Client: How does a binder cover a long helical surface where greasy side chains lie among charged and polar ones? My target is the flagellar protein FliT from a Verrucomicrobiales bacterium.

Target sequence: MNPSNTTILLKEWLRLSEHESEAIAEKEWGMLNDLLDQKSRIKALLEDYSGDDFSEADKLLVNELIMITKLNQTLLQSEMDIVNSRIQNENRSLKTMRKVGRIYGSQNGNSYWHSYS

Starting minibinder, 87 residues: QPPPPLSPAEILKLAKKKVKGKKTDEDIEVIILLALGVQYQFQDLLEEFLNGNGGGFPFPKKNDEKKSKMFKKIRKVLKKLLKKEKQ

Predicted complex (target, then binder):
């Protein structure tokens, strides 16, 4: 029995998405970008097919793809929350240092001042 | 059910392994935004496929073109970050 081209493409998409979960957890951002490029090529190939070309097995693979896509969103959001917390803490420290410098240093008229905020 | 988050120690260990090349937190934020945007685009596509409207994967509409242009710009930034990672 010959596997259909749609099934082959959907299984490859699923394999790439599973590899993506690993890349996010290990912060392999170069690998992540390559995986996203490959998934975009799979999507472009699938766009040439009509709905009649997709079997019931293909629809099950699409459900699996939806579930792993949501998992990867959750992993990425967790990484975003960590990074945003670090950025906010750094910004809070910078604001405190500006207040102290304004009180002690009187350098408000520095010529490299680009904005009042 | 959401997956368990990585522990702070695991995150620190992974960050030290990957960030020998001085990647800023802002650079990492851009990479994550790119990846999230791509995931949302793929999720929308997959869900429209299952709804059976028109029997195929939908093509992007003109209004979604603004999102596509933003993702293209973010991908360019990501490629620059990857080149700097090799230094």
């Amino acid at each position: 029995m010959n596997p259909s081209n749609t099934t082959i493409l959907l299984k490859e998409w699923l394999r790439l998405s599973e590899h993506e979960s690993e890349a996010i957890a290990e912060k392999e951002w170069g690998m992540l970008n390559d995986l996203l490029d490959q998934k975009s090529r799979i999507k472009a190939l699938l766009e040439d097919y009509s709905g009649d070309d997709f079997s019931e097995a293909d629809k099950l693979l699409v459900n699996e793809l939806i579930m792993i896509t949501k998992l990867n969103q959750t992993l990425l959001q967790s990484e975003m929350d960590i990074v945003n917390s670090r950025i906010q803490n750094e910004n809070r420290s910078l604001k405190t240092m500006r207040k102290v410098g304004r009180i002690y240093g009187s350098q408000n008229g520095n010529s490299y001042w680009h904005s009042y905020s | 059910q959401p997956p368990p988050p990585l522990s702070p120690a695991e995150i620190l260990k992974l960050a030290k392994k990957k960030v020998k090349g001085k990647k800023t937190d802002e650079d990492i934020e851009v990479i994550i935004l790119l990846a999230l945007g791509v995931q949302y685009q793929f999720q929308d596509l997959l869900e429209e496929f299952l709804n059976g409207n028109g029997g195929g994967f939908p093509f992007p509409k003109k209004n979604d073109e603004k999102k596509s242009k933003m993702f293209k710009k973010i991908r360019k930034v990501l490629k620059k970050l990857l080149k700097k990672e090799k230094q």

Consultant: It must bury the greasy patches without stranding their polar neighbors. Initially, the binder's second helix does most of this, running from the target's I87 past W29 and L76 to W13 and V62. Every structure and outcome here reflects a computational prediction, not a laboratory measurement.

Client: Binder L14 and K23 make no steady contact. Is the target predicted to be bound less tightly after L14R and K23Y?

Consultant: No, about equally tightly, so the starting design stays. The tyrosine reaches target W29, to no evident benefit.

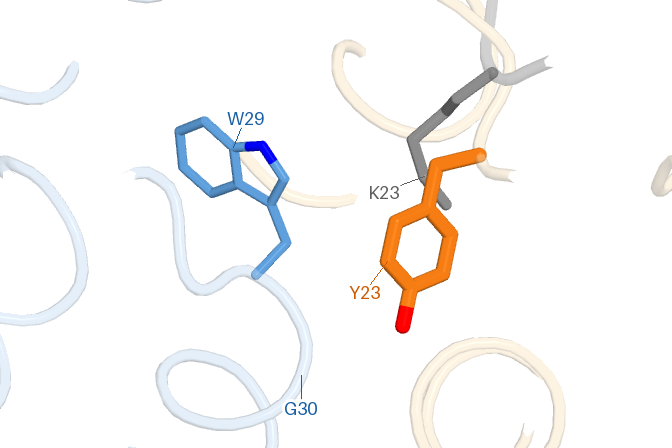
K23Y near target W29 and G30, with the old side chain gray, the new one orange and target residues blue. Throughout, dashed lines are the polar contacts of just the one model drawn; the description keeps to bonds found in a majority of the models.

Client: Binder L33 touches target M80, while Q39 hydrogen-bonds to target E20 and touches Q73. With L33K and Q39Y, how would affinity compare?

Consultant: Predicted affinity is higher, making this the best design so far. The lysine still touches M80. The tyrosine keeps the glutamine's partners and adds target L36, T69, N72 and L76. Its ring plausibly fills space while its hydroxyl satisfies the acid, though neither swap is tested alone.

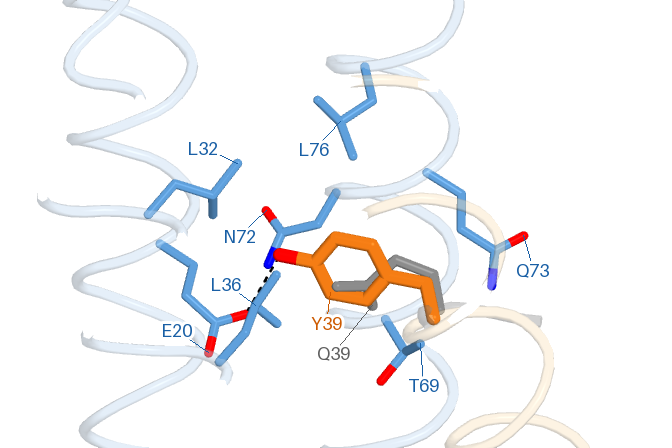
Q39Y among target E20, L36, T69, N72, Q73 and L76.

Client: Binder L12 contacts target N33, L36 and D37; binder L36 touches Q73 and L76; binder E47 touches I66 and pairs with K70. What would you anticipate from L12K, L36M and E47Y?

Consultant: Essentially no predicted change, so none is kept. Position 12 disengages and the salt bridge goes, but new contacts from binder Q43 and F71 may compensate.

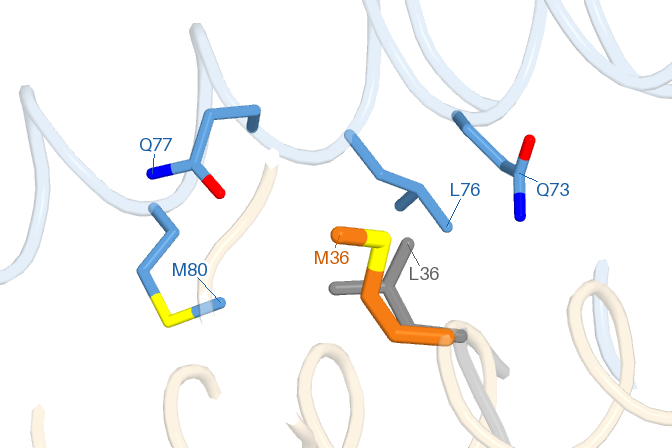
L36M near target Q73, L76, Q77 and M80.

Client: Binder L46 nestles among target W13, V62, L65 and I66. Binder P8 grazes target S40, and K72 has no partner. What do P8N, L46F and K72L do to binding?

Consultant: Modelled binding holds steady, and they are dropped. Phenylalanine meets the same residues as leucine, suggesting this hydrophobic patch accepts a ring.

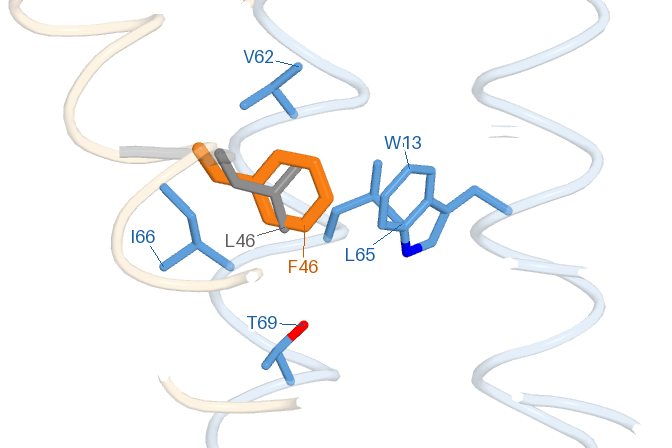
L46F against target W13, V62, L65 and I66.

Client: Binder F49 touches target F54, K59 and V62, while binder L82 now lacks steady contact. What happens to affinity with F49Y and L82F?

Consultant: Predicted affinity stays level, so neither is adopted. The tyrosine retains F54 and V62, and position 82 remains unengaged.

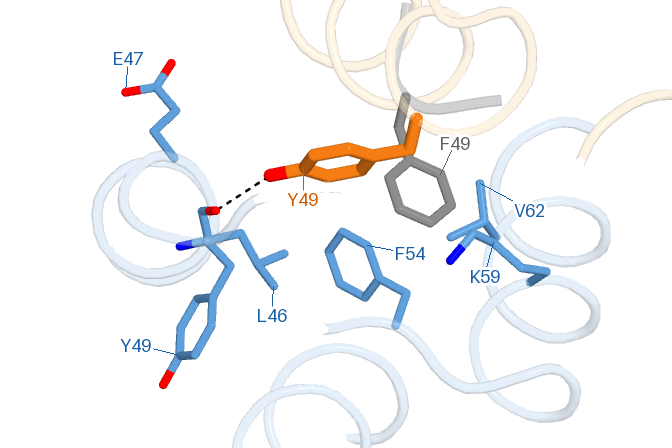
F49Y near target F54, K59 and V62.

Client: Binder V19 rests on target W29 and G30; binder E85 has no partner. True or false: V19Y with E85Q is predicted to bind less well than the best design so far.

Consultant: False; it is expected to bind about as well, and is set aside. Position 19 loses its contacts, which seem dispensable here.

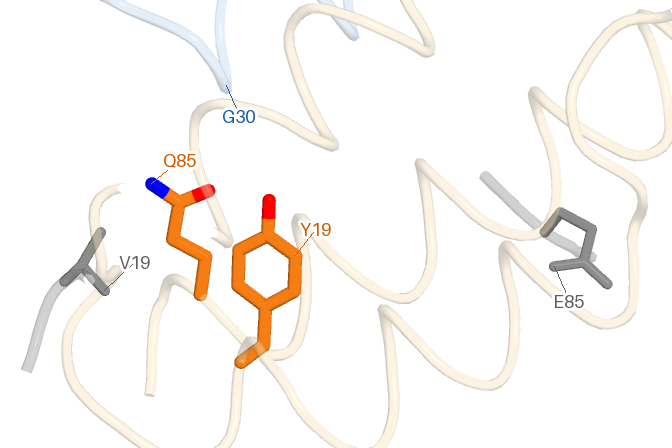
V19Y and E85Q with target G30, the old binder overlaid on the new pose.

Client: Binder A15 brushes target N33, and binder L46 occupies the patch by target W13. Will the target be held less tightly after A15E and L46I?

Consultant: Yes, far less tightly in the prediction, so both are rejected. No reliable pose emerges to explain why. An awkwardly placed charge or isoleucine's branching near the backbone could be responsible.

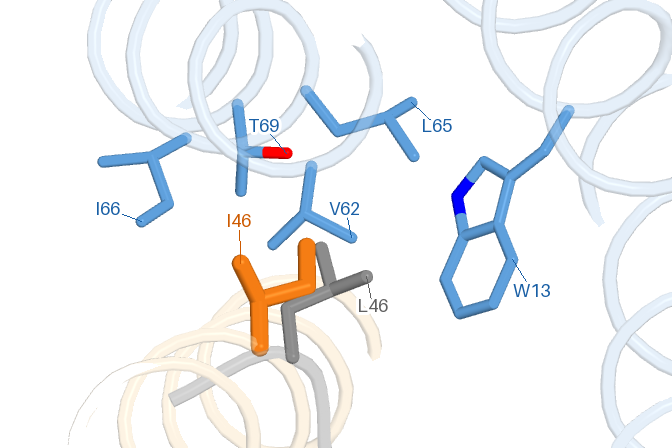
L46I with target W13, V62, L65 and I66.

Client: Binder P3 has no partner, L45 touches target K43, and L50 touches target V62, N63 and I66. How would a variant with P3L, L45F and L50F compare?

Consultant: It has higher computed affinity, and all three swaps carry forward. F45 adds target W13 and E47, F50 adds target K59, and L3 stays unengaged. The larger rings probably cover more surface, though their contributions cannot be separated.

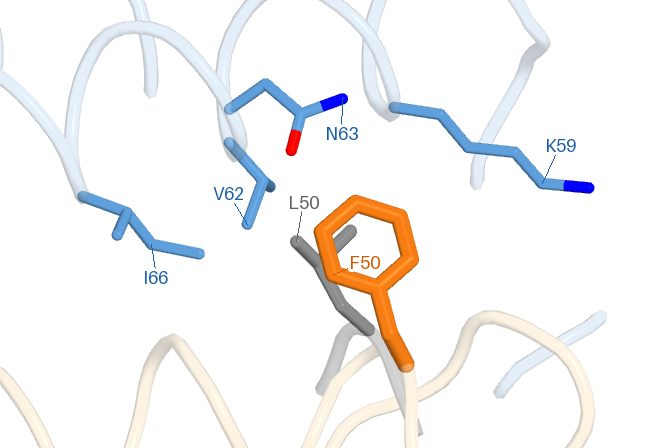
L50F beside target K59, V62, N63 and I66.

Client: Binder A35 skims target L32, L36 and L76, and binder L36 also touches L76. What would you expect from A35T and L36M?

Consultant: Essentially no change in predicted binding, so this variant is not kept. Threonine settles against target L32 and L76, and methionine adds target Q73 and Q77. Extra contact does not automatically help.

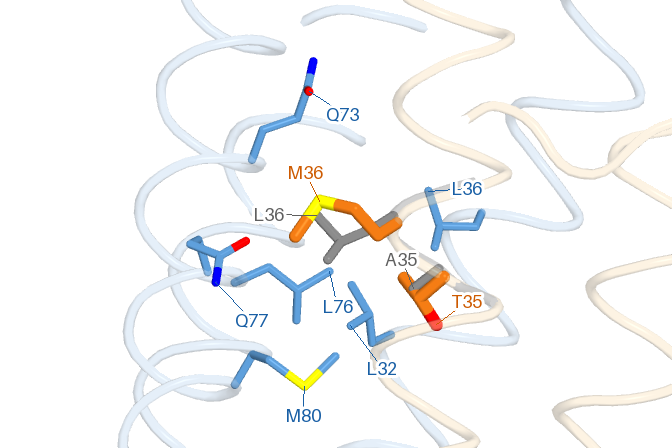
L36M and A35T near target L32, Q73, L76 and Q77.

Client: Binder E29 lies against target M80 and I87, and binder L36 against L76. What do E29K and L36M do?

Consultant: Nothing notable to modelled binding, and neither is retained. The lysine adds a hydrogen bond to target N84, perhaps worth little in competition with water, and the methionine reaches Q77.

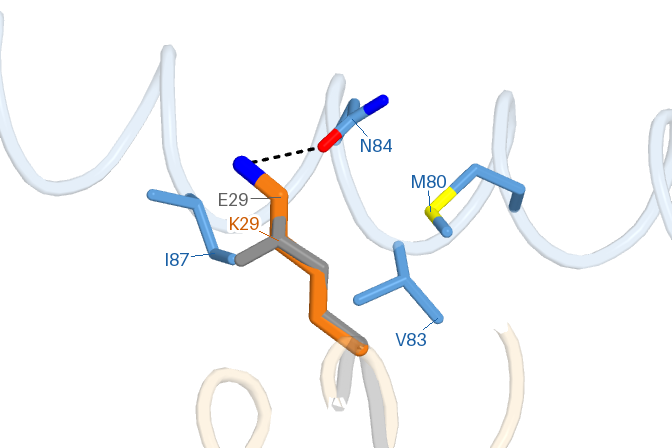
E29K near target M80, V83, N84 and I87.

Client: Binder F42 touches target W13, L36, K39, S40 and K43, and binder L46 fills the neighboring patch. What happens with F42M and L46A?

Consultant: Predicted affinity falls sharply, and both are discarded. There is no trustworthy pose, but shrinking both side chains probably strips away packing around target W13.

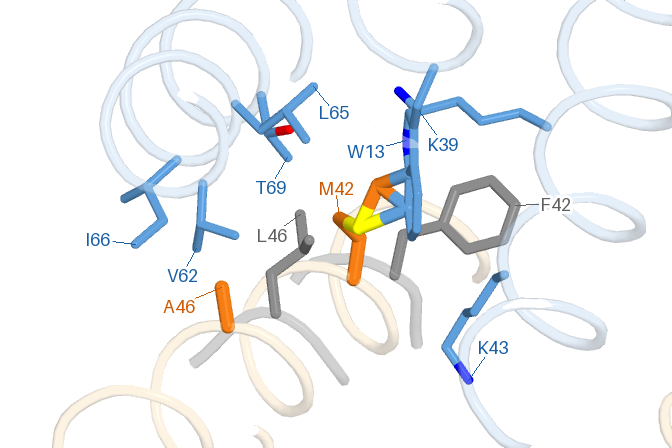
F42M and L46A with target W13, K39, K43, V62 and I66.

Client: Binder A35 still only skims its neighbors, and F49 touches target F54, K59 and V62. True or false: A35T with F49K weakens predicted binding.

Consultant: False; predicted binding improves, giving a new best design so far. Threonine meets target L32 and L76. Lysine keeps F54 and hydrogen-bonds to the backbone of target Y49. Since A35T brings no gain alongside L36M, the lysine is the likelier contributor, but it is not isolated.

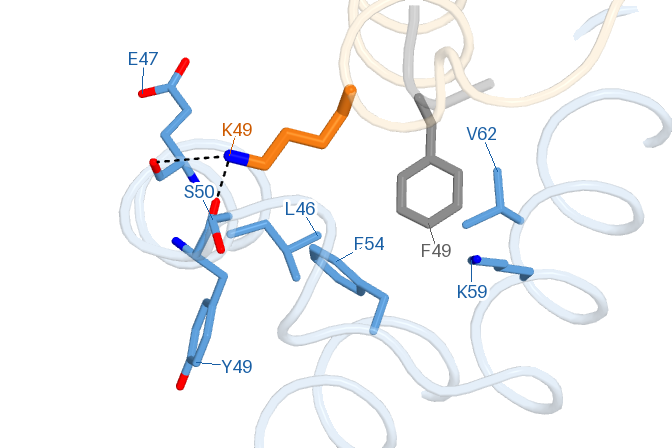
F49K near target Y49, F54, K59 and V62.

Client: Binder L12 has a backbone hydrogen bond to target N33 and touches L36 and D37. Binder K23 now touches target W29, and V38 grazes target L36. Will binding be looser after L12K, K23P and V38Y?

Consultant: Yes, much looser by prediction, so none stays. Position 12 disengages, while proline only brushes W29 and tyrosine only brushes target S40. Any of the three could contribute.

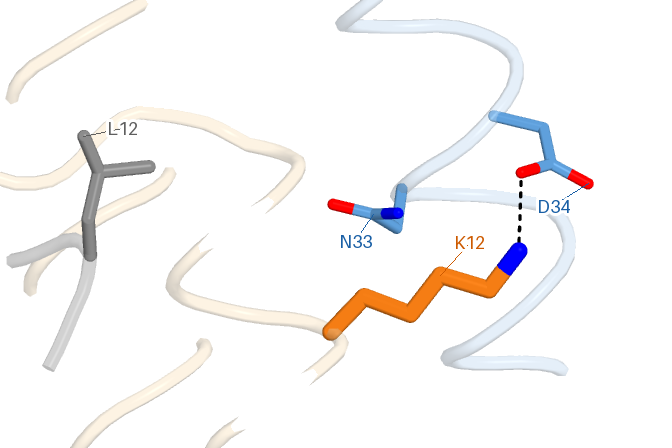
L12K with target N33 and D34, the old binder overlaid on the new pose.

Client: Binder L12 has those same partners, and K49 holds target Y49 and F54. Imagine L12F with K49S. How would affinity compare?

Consultant: Computed affinity is far lower, and the variant is dropped. Neither new residue makes steady contact. Serine is probably too short to replace lysine, and phenylalanine may fit leucine's site poorly.

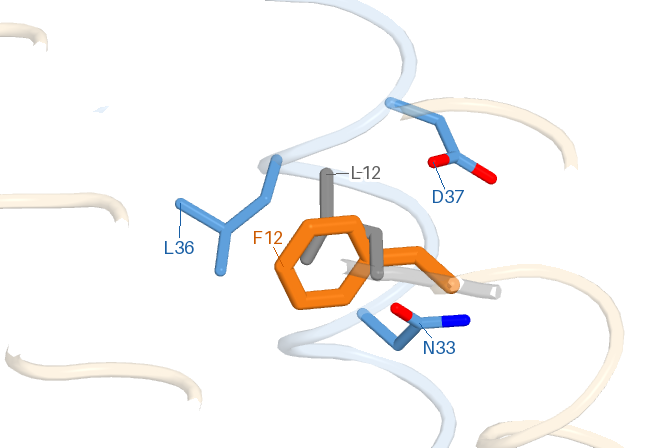
L12F near target N33, L36 and D37.

Client: Binder I11 has no partner, unlike L12 beside target N33. What would you anticipate from I11L and L12K?

Consultant: A large predicted decline, so both are rejected. Neither position engages, and binder V19 and K23 leave target W29. With I11L so conservative, suspicion falls on the lysine.

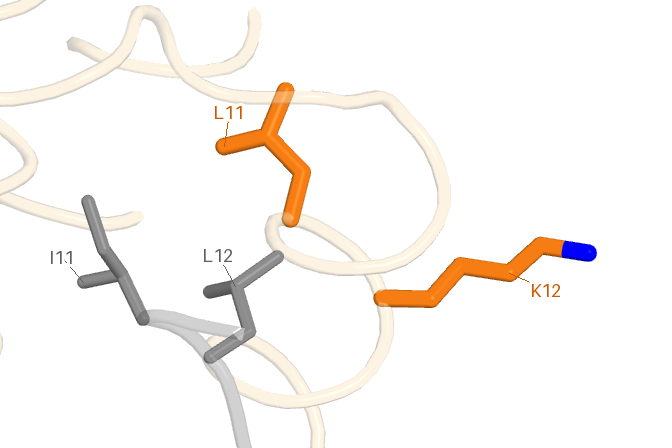
L12K and I11L, the old binder overlaid on the new pose, with no target residue close enough to draw.

Client: What does L12K do with V19A, given the leucine's hold around target N33 and the valine's on W29?

Consultant: The pair greatly weakens modelled binding and is not kept. Both positions lose contact. Leucine 12 seems to secure the first helix in this design, although L12K is tolerated in an earlier variant, so its cost apparently depends on context.

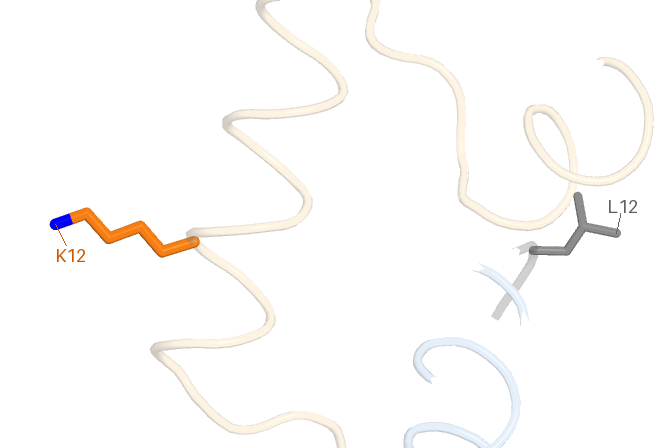
L12K, the old binder overlaid on the new pose, with no target residue near enough to show.

Client: Binder Y39 bonds to target E20 amid broad packing, F45 touches target W13, K43, L46 and E47, and binder N63 has no partner. What happens with Y39N, F45L and N63Y?

Consultant: Predicted affinity falls, so none carries forward. Asparagine hydrogen-bonds to target E20, K39 and Q73 but packs less widely, leucine loses W13 and K43, and the new tyrosine reaches target M67. Binder L12 also detaches. The added hydrogen bonds apparently cannot offset the lost packing.

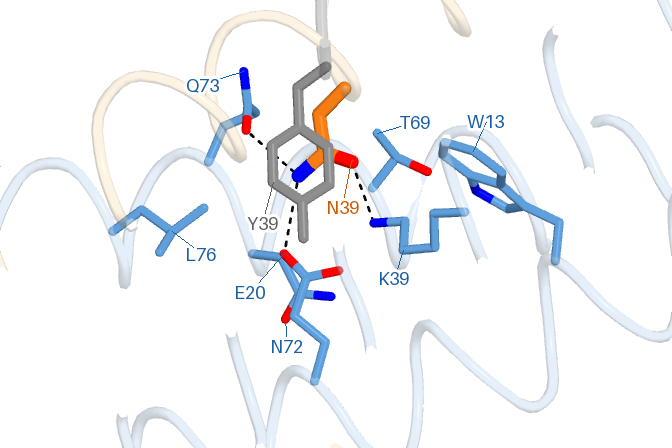
Y39N among target E20, K39, T69 and Q73.

Client: Binder F71 has no steady partner, and K73 grazes target L14, E18 and E64. True or false: F71Q with K73E is expected to bind less well.

Consultant: False; predicted binding is about the same, and the best design so far stands. Neither new residue engages the target, which probably explains it.

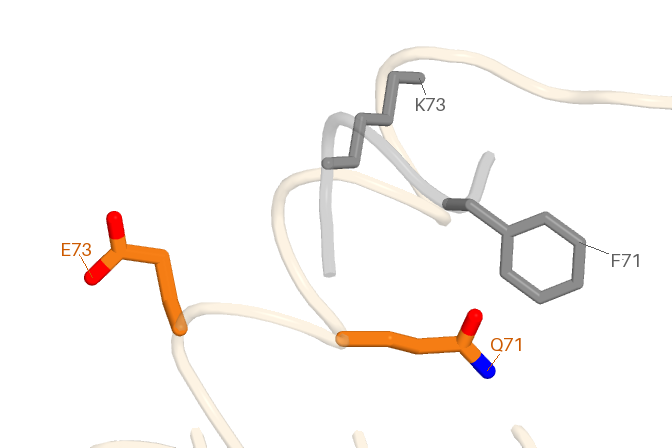
K73E and F71Q, the old binder overlaid on the new pose, with no target residue close enough to draw.

Client: Which design comes out best overall?

Consultant: The one carrying P3L, L33K, A35T, Q39Y, L45F, F49K and L50F. It is predicted to bind far better than the start, with a confidently modelled interface.

Final sequence: QPLPPLSPAEILKLAKKKVKGKKTDEDIEVIIKLTLGVYYQFQDFLEEKFNGNGGGFPFPKKNDEKKSKMFKKIRKVLKKLLKKEKQ

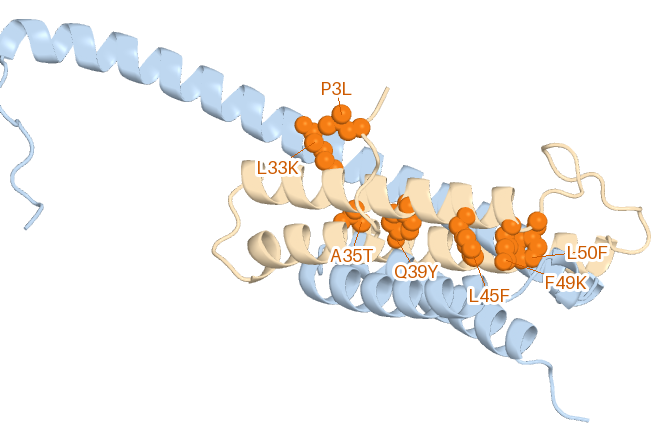
The final complex, with the target pale blue, the binder pale orange and side chains that differ from the start as orange spheres.

Client: So what does this target want from a binder?

Consultant: The predictions favor a long helix with a bulky, mostly hydrophobic face. Binder I28, I31 and I32 cover target W29, while binder F42, F45 and L46 surround target W13. Position 46 accepts leucine or phenylalanine, and phenylalanine at 50 accompanies a gain.

Polar groups seem most useful on side chains that also pack: tyrosine at binder position 39 reaching target E20, and lysine at 49 reaching the target's backbone. On the first helix, leucine is favored at 12.

The predictions argue against replacing that leucine with lysine or phenylalanine in the final design, shrinking binder positions 39, 42, 45, 46 or 49, or combining A15E with L46I. Because these swaps all come in groups, each preference for a single position remains an inference.